# Reviewing a minibinder against an Activator of Hsp90 ATPase homologue domain

This site asks a binder to cover exposed hydrophobic side chains while accommodating the charged groups and bare backbone beside them. It belongs to an Activator of Hsp90 ATPase homologue 1/2-like C-terminal domain-containing protein from Bacteroidota. Nothing here is measured in a laboratory: every structure and outcome comes from computation.

Target sequence: MEMSSEIIATTPDSEIVSTRTVNFPIELVFKAWSEPNHLKNWWGPKGFTNTFNEFDFRVGGKWSFIMHGPDKGNYVNEVEFIKIEKPTLIAWKRHSKPLFQILATFEELSNDSTKIVFKMLFNTVEECNKLKPYVVDKNEENFDKLEVVLAKMS

Starting binder, 66 residues: MFDFDEDDSADDVYDALKELAKRLGSKGSEVDWFLINYLGSPEKNDPEILKQAKELVKKYLEELKR

The two are predicted to dock like this:
């Protein structure tokens, strides 16, 4: 069956958590995640680019895109937003394989500093373990690209 | 593992990709991304997917021999 439209309850063994504190205001960080002209420029690991076919930023809205790898692979992504609380939370579920949810939260640490907690939520420990060895470094690369985009926005 | 042959089984190809991912680190971003997308997928052994996997193995074996 498809992913739930509610945020999955996970254990530490069925989730992957990446955290980054950035020296930018929470509203700017949220904007980088919620506006496709910004998001397309940083989403994905190093060397990847994006073609967005649809980005409907609302609960139930569709985000459809293709990630283009540096070695010419094309990776279709179909996503549905399941929760949005501006400026602190965005969550979505994947309709394309691999199936998991994303829960991104943003905490204002100061007027110019935001803590980002990026969670990948899986239905099972097995699904999580298959991806864990390959994902953590890619999430860090993604955060590096985000910081570059945030600097250009500010 | 690094003695890749065109006749290697799908399991051997994916084992080679896993080893490449471990050794390439940041240079192997598409190897990692390919594994993220297909290692747990029912499509992992489809002919077109295996072809892409084999191409990645061939390309990055040259990189490691540097």

On one side, the target presents Tyr75 and a glycine-rich turn carrying Asp71. On the other, a helical face offers Tyr134, Lys138 and Glu141. The binder's second helix spans both. Every swap is in the binder, and the parent is the best design so far.

## 1. p.Lys59Arg

Lys59, in the binder's third helix, lies against target Asp71 and forms a salt bridge with it. The swap is computed to be unfavorable. Arginine keeps the bridge, but neither it nor binder Leu56 now packs against Asp71, suggesting that fit matters alongside charge.

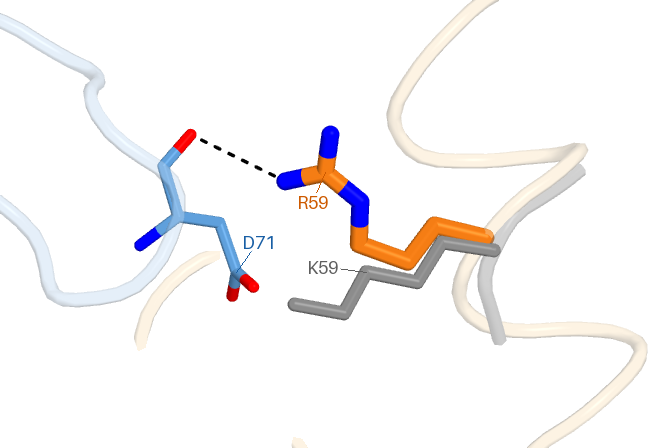
The p.Lys59Arg swap beside target Asp71, with the old side chain gray, the new one orange and target residues blue. Only one of the repeated predictions is pictured each time, with dashes for its possible hydrogen bonds; the discussion ignores those that don't recur across predictions.

## 2. p.Trp33Arg

Trp33, in the binder's second helix, contacts target Pro45, Phe48, Met67, Tyr75 and Lys138. Predicted affinity falls sharply, and no reliable pose emerges. A positive charge is probably costly in this largely hydrophobic patch.

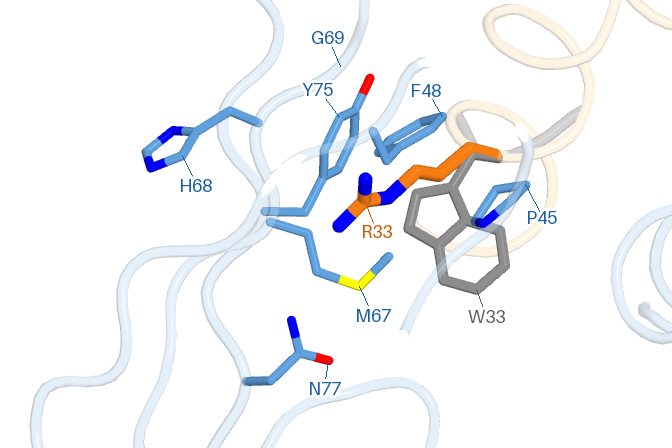
The p.Trp33Arg variant overlaid on the parent's pose, near target Pro45, Phe48, Met67 and Tyr75.

## 3. p.Leu56Ser

Binder Leu56 rests on target Asp71 from the third helix. Serine makes a far poorer predicted binder, with no trustworthy placement on the target. One lost contact hardly explains so much; the small side chain may also leave the binder's helices less well supported.

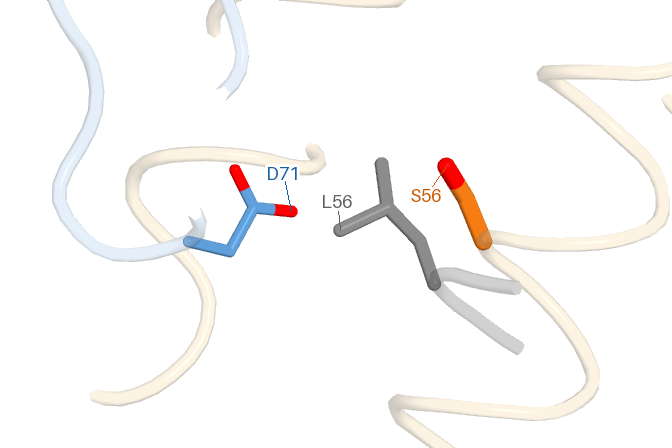
The p.Leu56Ser swap beside target Asp71.

## 4. p.Glu30Val

From the second helix, binder Glu30 hydrogen-bonds to target Tyr75 and the backbone of Asp71 and Gly73, despite Asp71's nearby negative charge. It also packs against Phe48, Gly69, Pro70, Asp71 and Tyr75. The variant is inferior by the score.

Valine retains only packing with Pro70 and Asp71, while binder Gln52 and Leu56 lose their target contacts. Those hydrogen bonds apparently outweigh the charge repulsion.

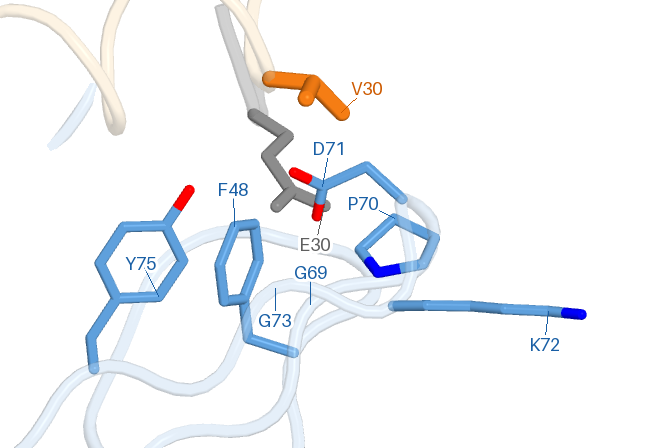
The p.Glu30Val swap beside target Phe48, Tyr75 and the Gly69 to Gly73 stretch.

## 5. p.Leu56His

Histidine replaces the binder leucine that leans on target Asp71. Predicted affinity is essentially unchanged, and the parent stays. His56 only grazes target Asp71 and Tyr75; binder Gln52 loses its hydrogen bond and Tyr60 its packing. Taken with serine, this suggests that bulk matters more here than direct contact.

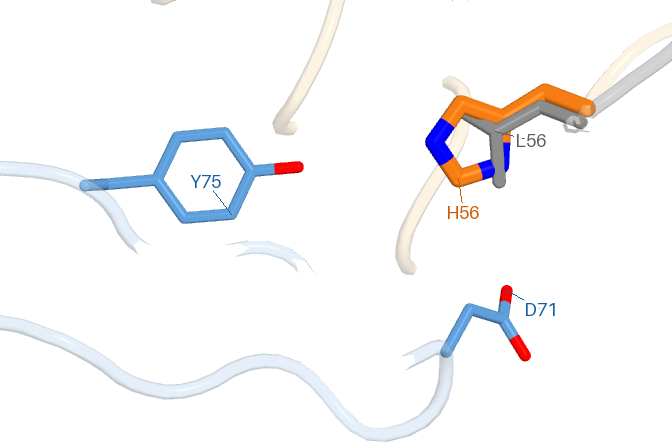
The p.Leu56His swap near target Asp71 and Tyr75.

## 6. p.Glu30Phe

An aromatic ring takes the place of binder Glu30, which bonds to the target's turn and Tyr75. The swap is predicted to diminish binding severely, leaving the pose uncertain. Like valine, phenylalanine cannot make those hydrogen bonds, and its ring may also crowd the site.

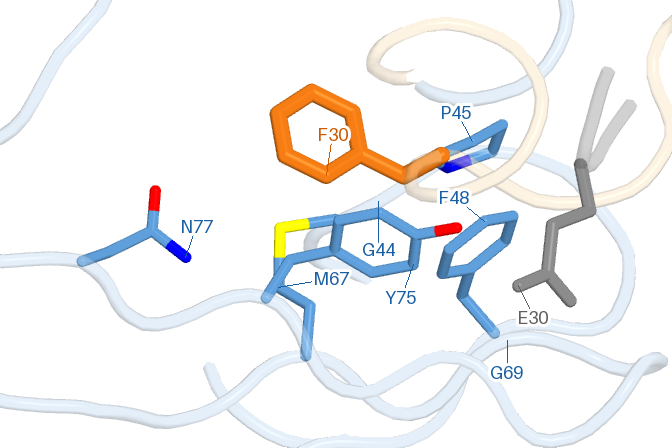
The p.Glu30Phe variant overlaid on the parent's pose, near target Pro45, Phe48, Met67, Gly69 and Tyr75.

## 7. p.Pro42Arg

Pro42 sits in a binder loop and just brushes target Lys97. Arginine is computed to be strongly unfavorable, and the complex cannot be modelled with confidence. So faint a contact does not explain this, though proline may shape the loop, or arginine may repel Lys97.

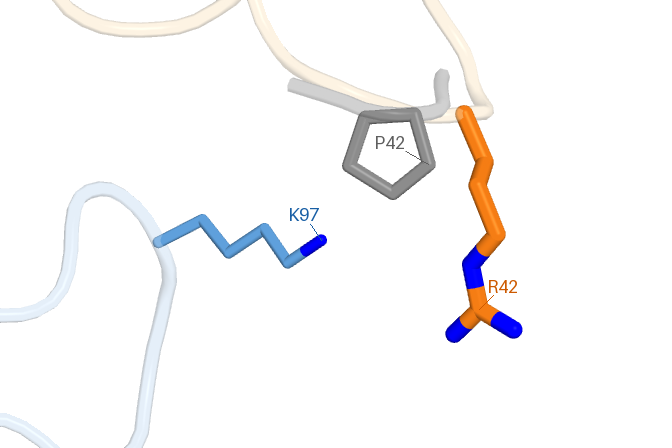
The p.Pro42Arg swap near target Lys97.

## 8. p.Trp33Met

Binder Trp33 covers target Pro45, Phe48, Met67 and Tyr75 and reaches Lys138. With methionine, predicted affinity rises, and this variant becomes the parent.

Met33 keeps all four hydrophobic partners, giving up only Lys138. A flexible, uncharged chain plausibly settles among them more easily than a rigid indole, without the charge that arginine brings.

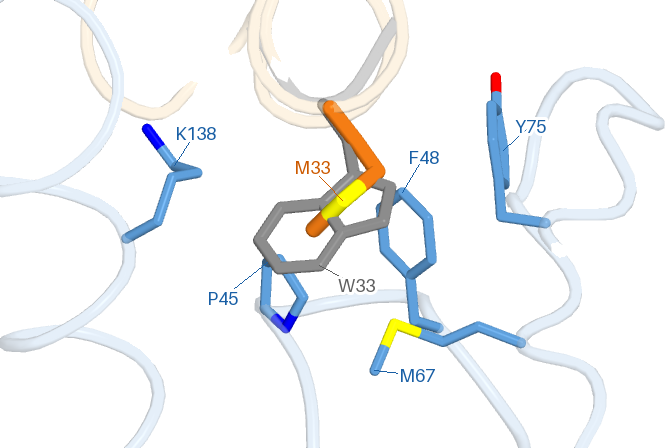
The p.Trp33Met swap among target Pro45, Phe48, Met67, Tyr75 and Lys138.

## 9. p.Glu30Arg

This swap reverses the charge of binder Glu30, which bonds to target Tyr75 and the backbone beside the acidic Asp71 side chain. The result is a poorer predicted binder.

Arg30 hydrogen-bonds to Tyr75 and the backbone of Pro70 and Asp71, and packs against Pro70 and Gly73, but forms no salt bridge. Binder Asp32, Met33 and Ile36 lose contact with target Tyr134, Met67 and Leu131, respectively. The longer side chain may displace the whole helix.

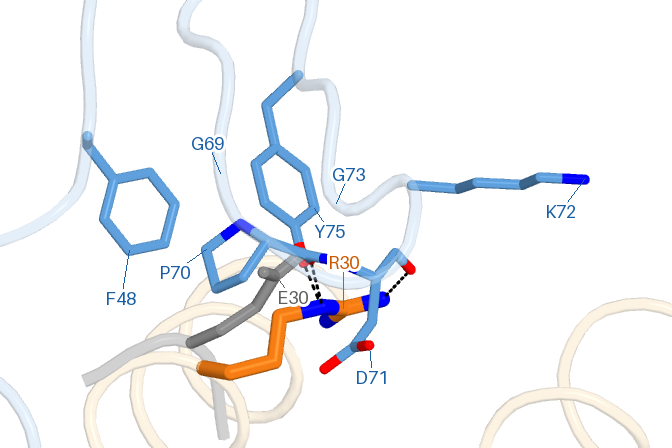
The p.Glu30Arg swap beside target Pro70, Asp71, Gly73 and Tyr75.

## 10. p.Ser29Met

Ser29, in the binder's second helix, touches target Lys138 and hydrogen-bonds to Glu141. Predicted affinity drops steeply, with no dependable pose. Methionine probably puts a long nonpolar chain where these charged groups need a polar partner.

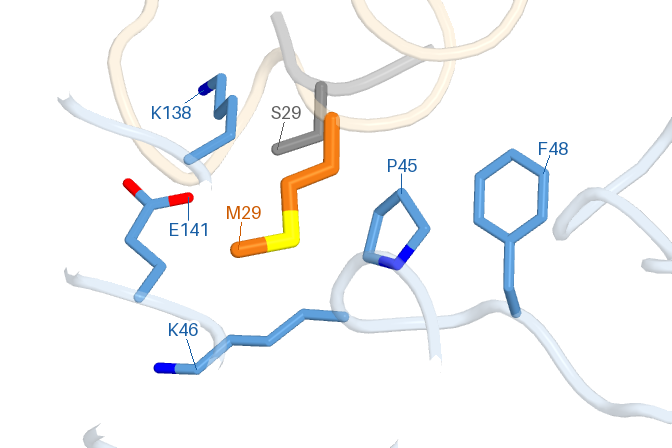
The p.Ser29Met swap near target Lys46, Lys138 and Glu141.

## 11. p.Ile36Leu

Ile36 extends from the binder's second helix to target Pro98, Leu131, Tyr134 and Val135. Its isomer is inferior by the score. Leu36 keeps Pro98 and Leu131 but loses the other two, so isoleucine's branch near the backbone seems to fit this surface better.

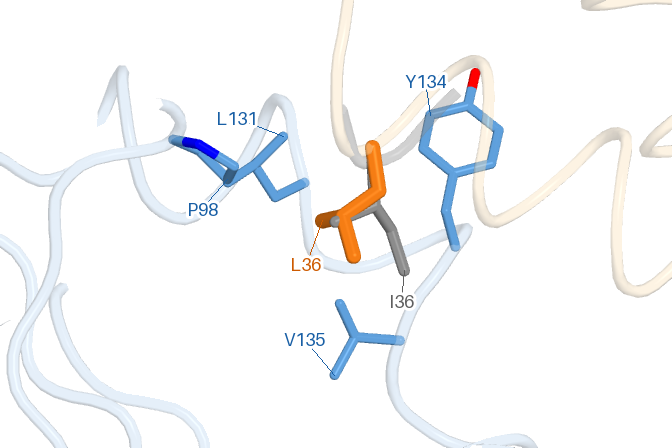
The p.Ile36Leu swap among target Pro98, Leu131, Tyr134 and Val135.

## 12. p.Asn37Ile

Binder Asn37, late in the second helix, lies against target Tyr75. The swap is computed to be highly unfavorable. Ile37 still meets Tyr75, but binder Ser29 loses target Lys138 and Glu141, and binder Glu30 loses target Phe48. The branched side chain may tilt the helix, loosening its other end.

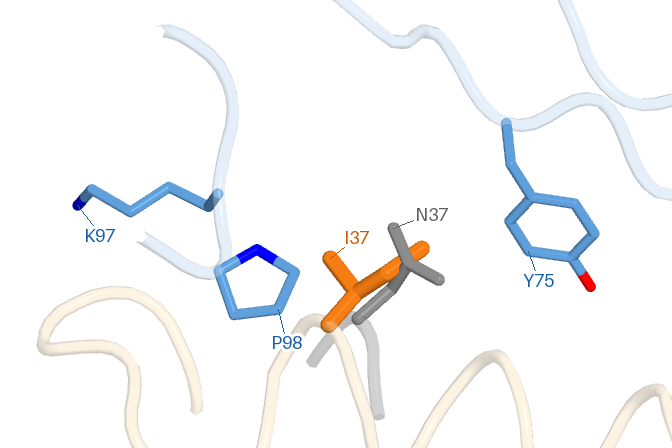
The p.Asn37Ile swap near target Tyr75, Lys97 and Pro98.

## 13. p.Ser29Asn

In the parent, binder Ser29 contacts target Lys138 and offers a hydrogen bond to Glu141. Asparagine is predicted to boost binding and is carried forward with Met33.

Asn29 preserves both interactions and adds hydrogen bonds to Lys138 and the backbone of target Lys46. Its amide both donates and accepts, which likely suits this polar junction in a way methionine cannot.

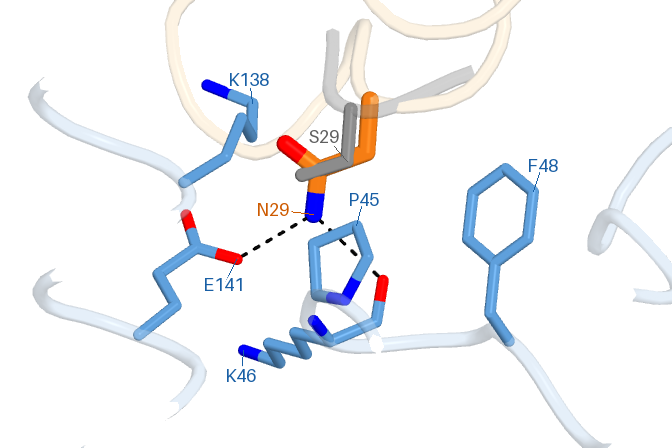
The p.Ser29Asn swap among target Lys46, Lys138 and Glu141.

## 14. p.Leu35Asp

Leu35, in the binder's second helix, rests against target Tyr134. Aspartate makes a much poorer predicted binder whose placement is unresolved. It probably sacrifices hydrophobic cover for the ring, and it is also a weak helix former.

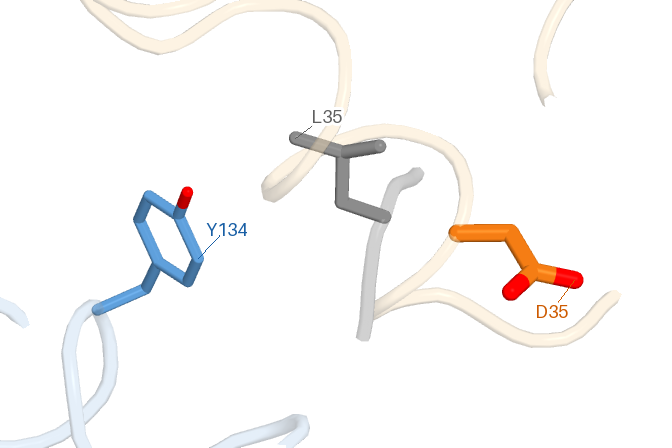
The p.Leu35Asp swap beside target Tyr134.

## 15. p.Gln52Phe

Binder Gln52 reaches from the third helix to hydrogen-bond with target Tyr75. The phenylalanine variant is superior by the score and becomes the parent.

Phe52 packs against target Asp71 and Gly73, while the hydrogen bond disappears and binder Glu30 leaves target Phe48. Glycine leaves its backbone exposed, and covering that surface with a flat ring may be worth more than the lost contacts.

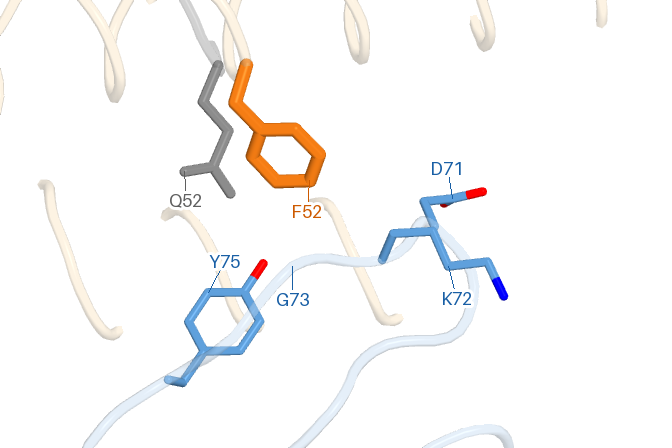
The p.Gln52Phe swap beside target Asp71, Lys72, Gly73 and Tyr75.

## 16. p.Lys44Arg

Lys44, in a binder loop, has no persistent contact with the target. The swap is computed to be neutral, so lysine stays. Arginine finds no lasting partner either, as expected for a conservative change away from the interface.

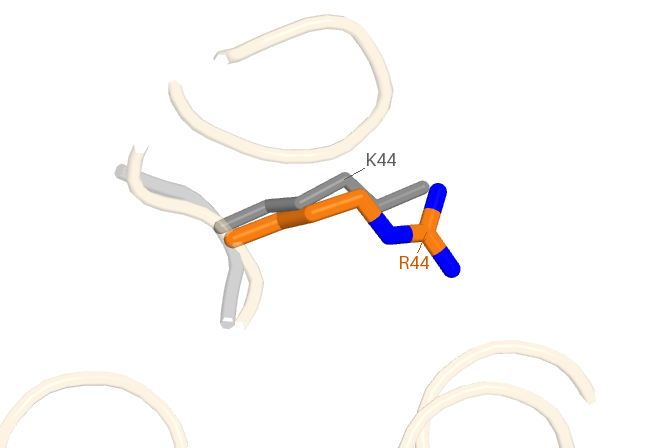
The p.Lys44Arg swap, with no target residue close enough to draw.

## The resulting design

The best design is p.Ser29Asn + p.Trp33Met + p.Gln52Phe. It is a far better predicted binder than the start, with a confidently modelled interface.

Final sequence: MFDFDEDDSADDVYDALKELAKRLGSKGNEVDMFLINYLGSPEKNDPEILKFAKELVKKYLEELKR

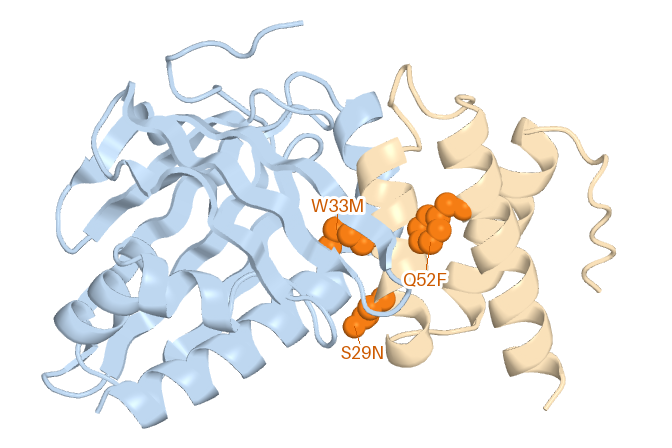
The whole final complex, with the target pale blue, the binder pale orange and the side chains that differ from the start as orange spheres.

## What this target wants

The predictions favor a second helix that alternates hydrophobic packing with well-placed polar groups. Binder position 33 suits a flexible nonpolar chain against target Pro45, Phe48 and Tyr75. Binder Leu35 and Ile36 cover target Tyr134, with Ile36 also reaching Val135. Position 29 favors a compact amide linking target Lys46, Lys138 and Glu141, while position 30 favors glutamate bonded to Tyr75 and the turn's backbone. Binder Asp32 also pairs with target Lys138, though it is never varied.

Around target Asp71, the predictions favor an aromatic ring at binder position 52, some bulk at 56 and lysine at 59.

They disfavor charge at binder positions 33 and 35, nonpolar replacements at 29 and 30, and arginine at 30, 42 or 59. Shape also counts: leucine at 36 and isoleucine at 37 both lower predicted affinity, even though each still touches the target.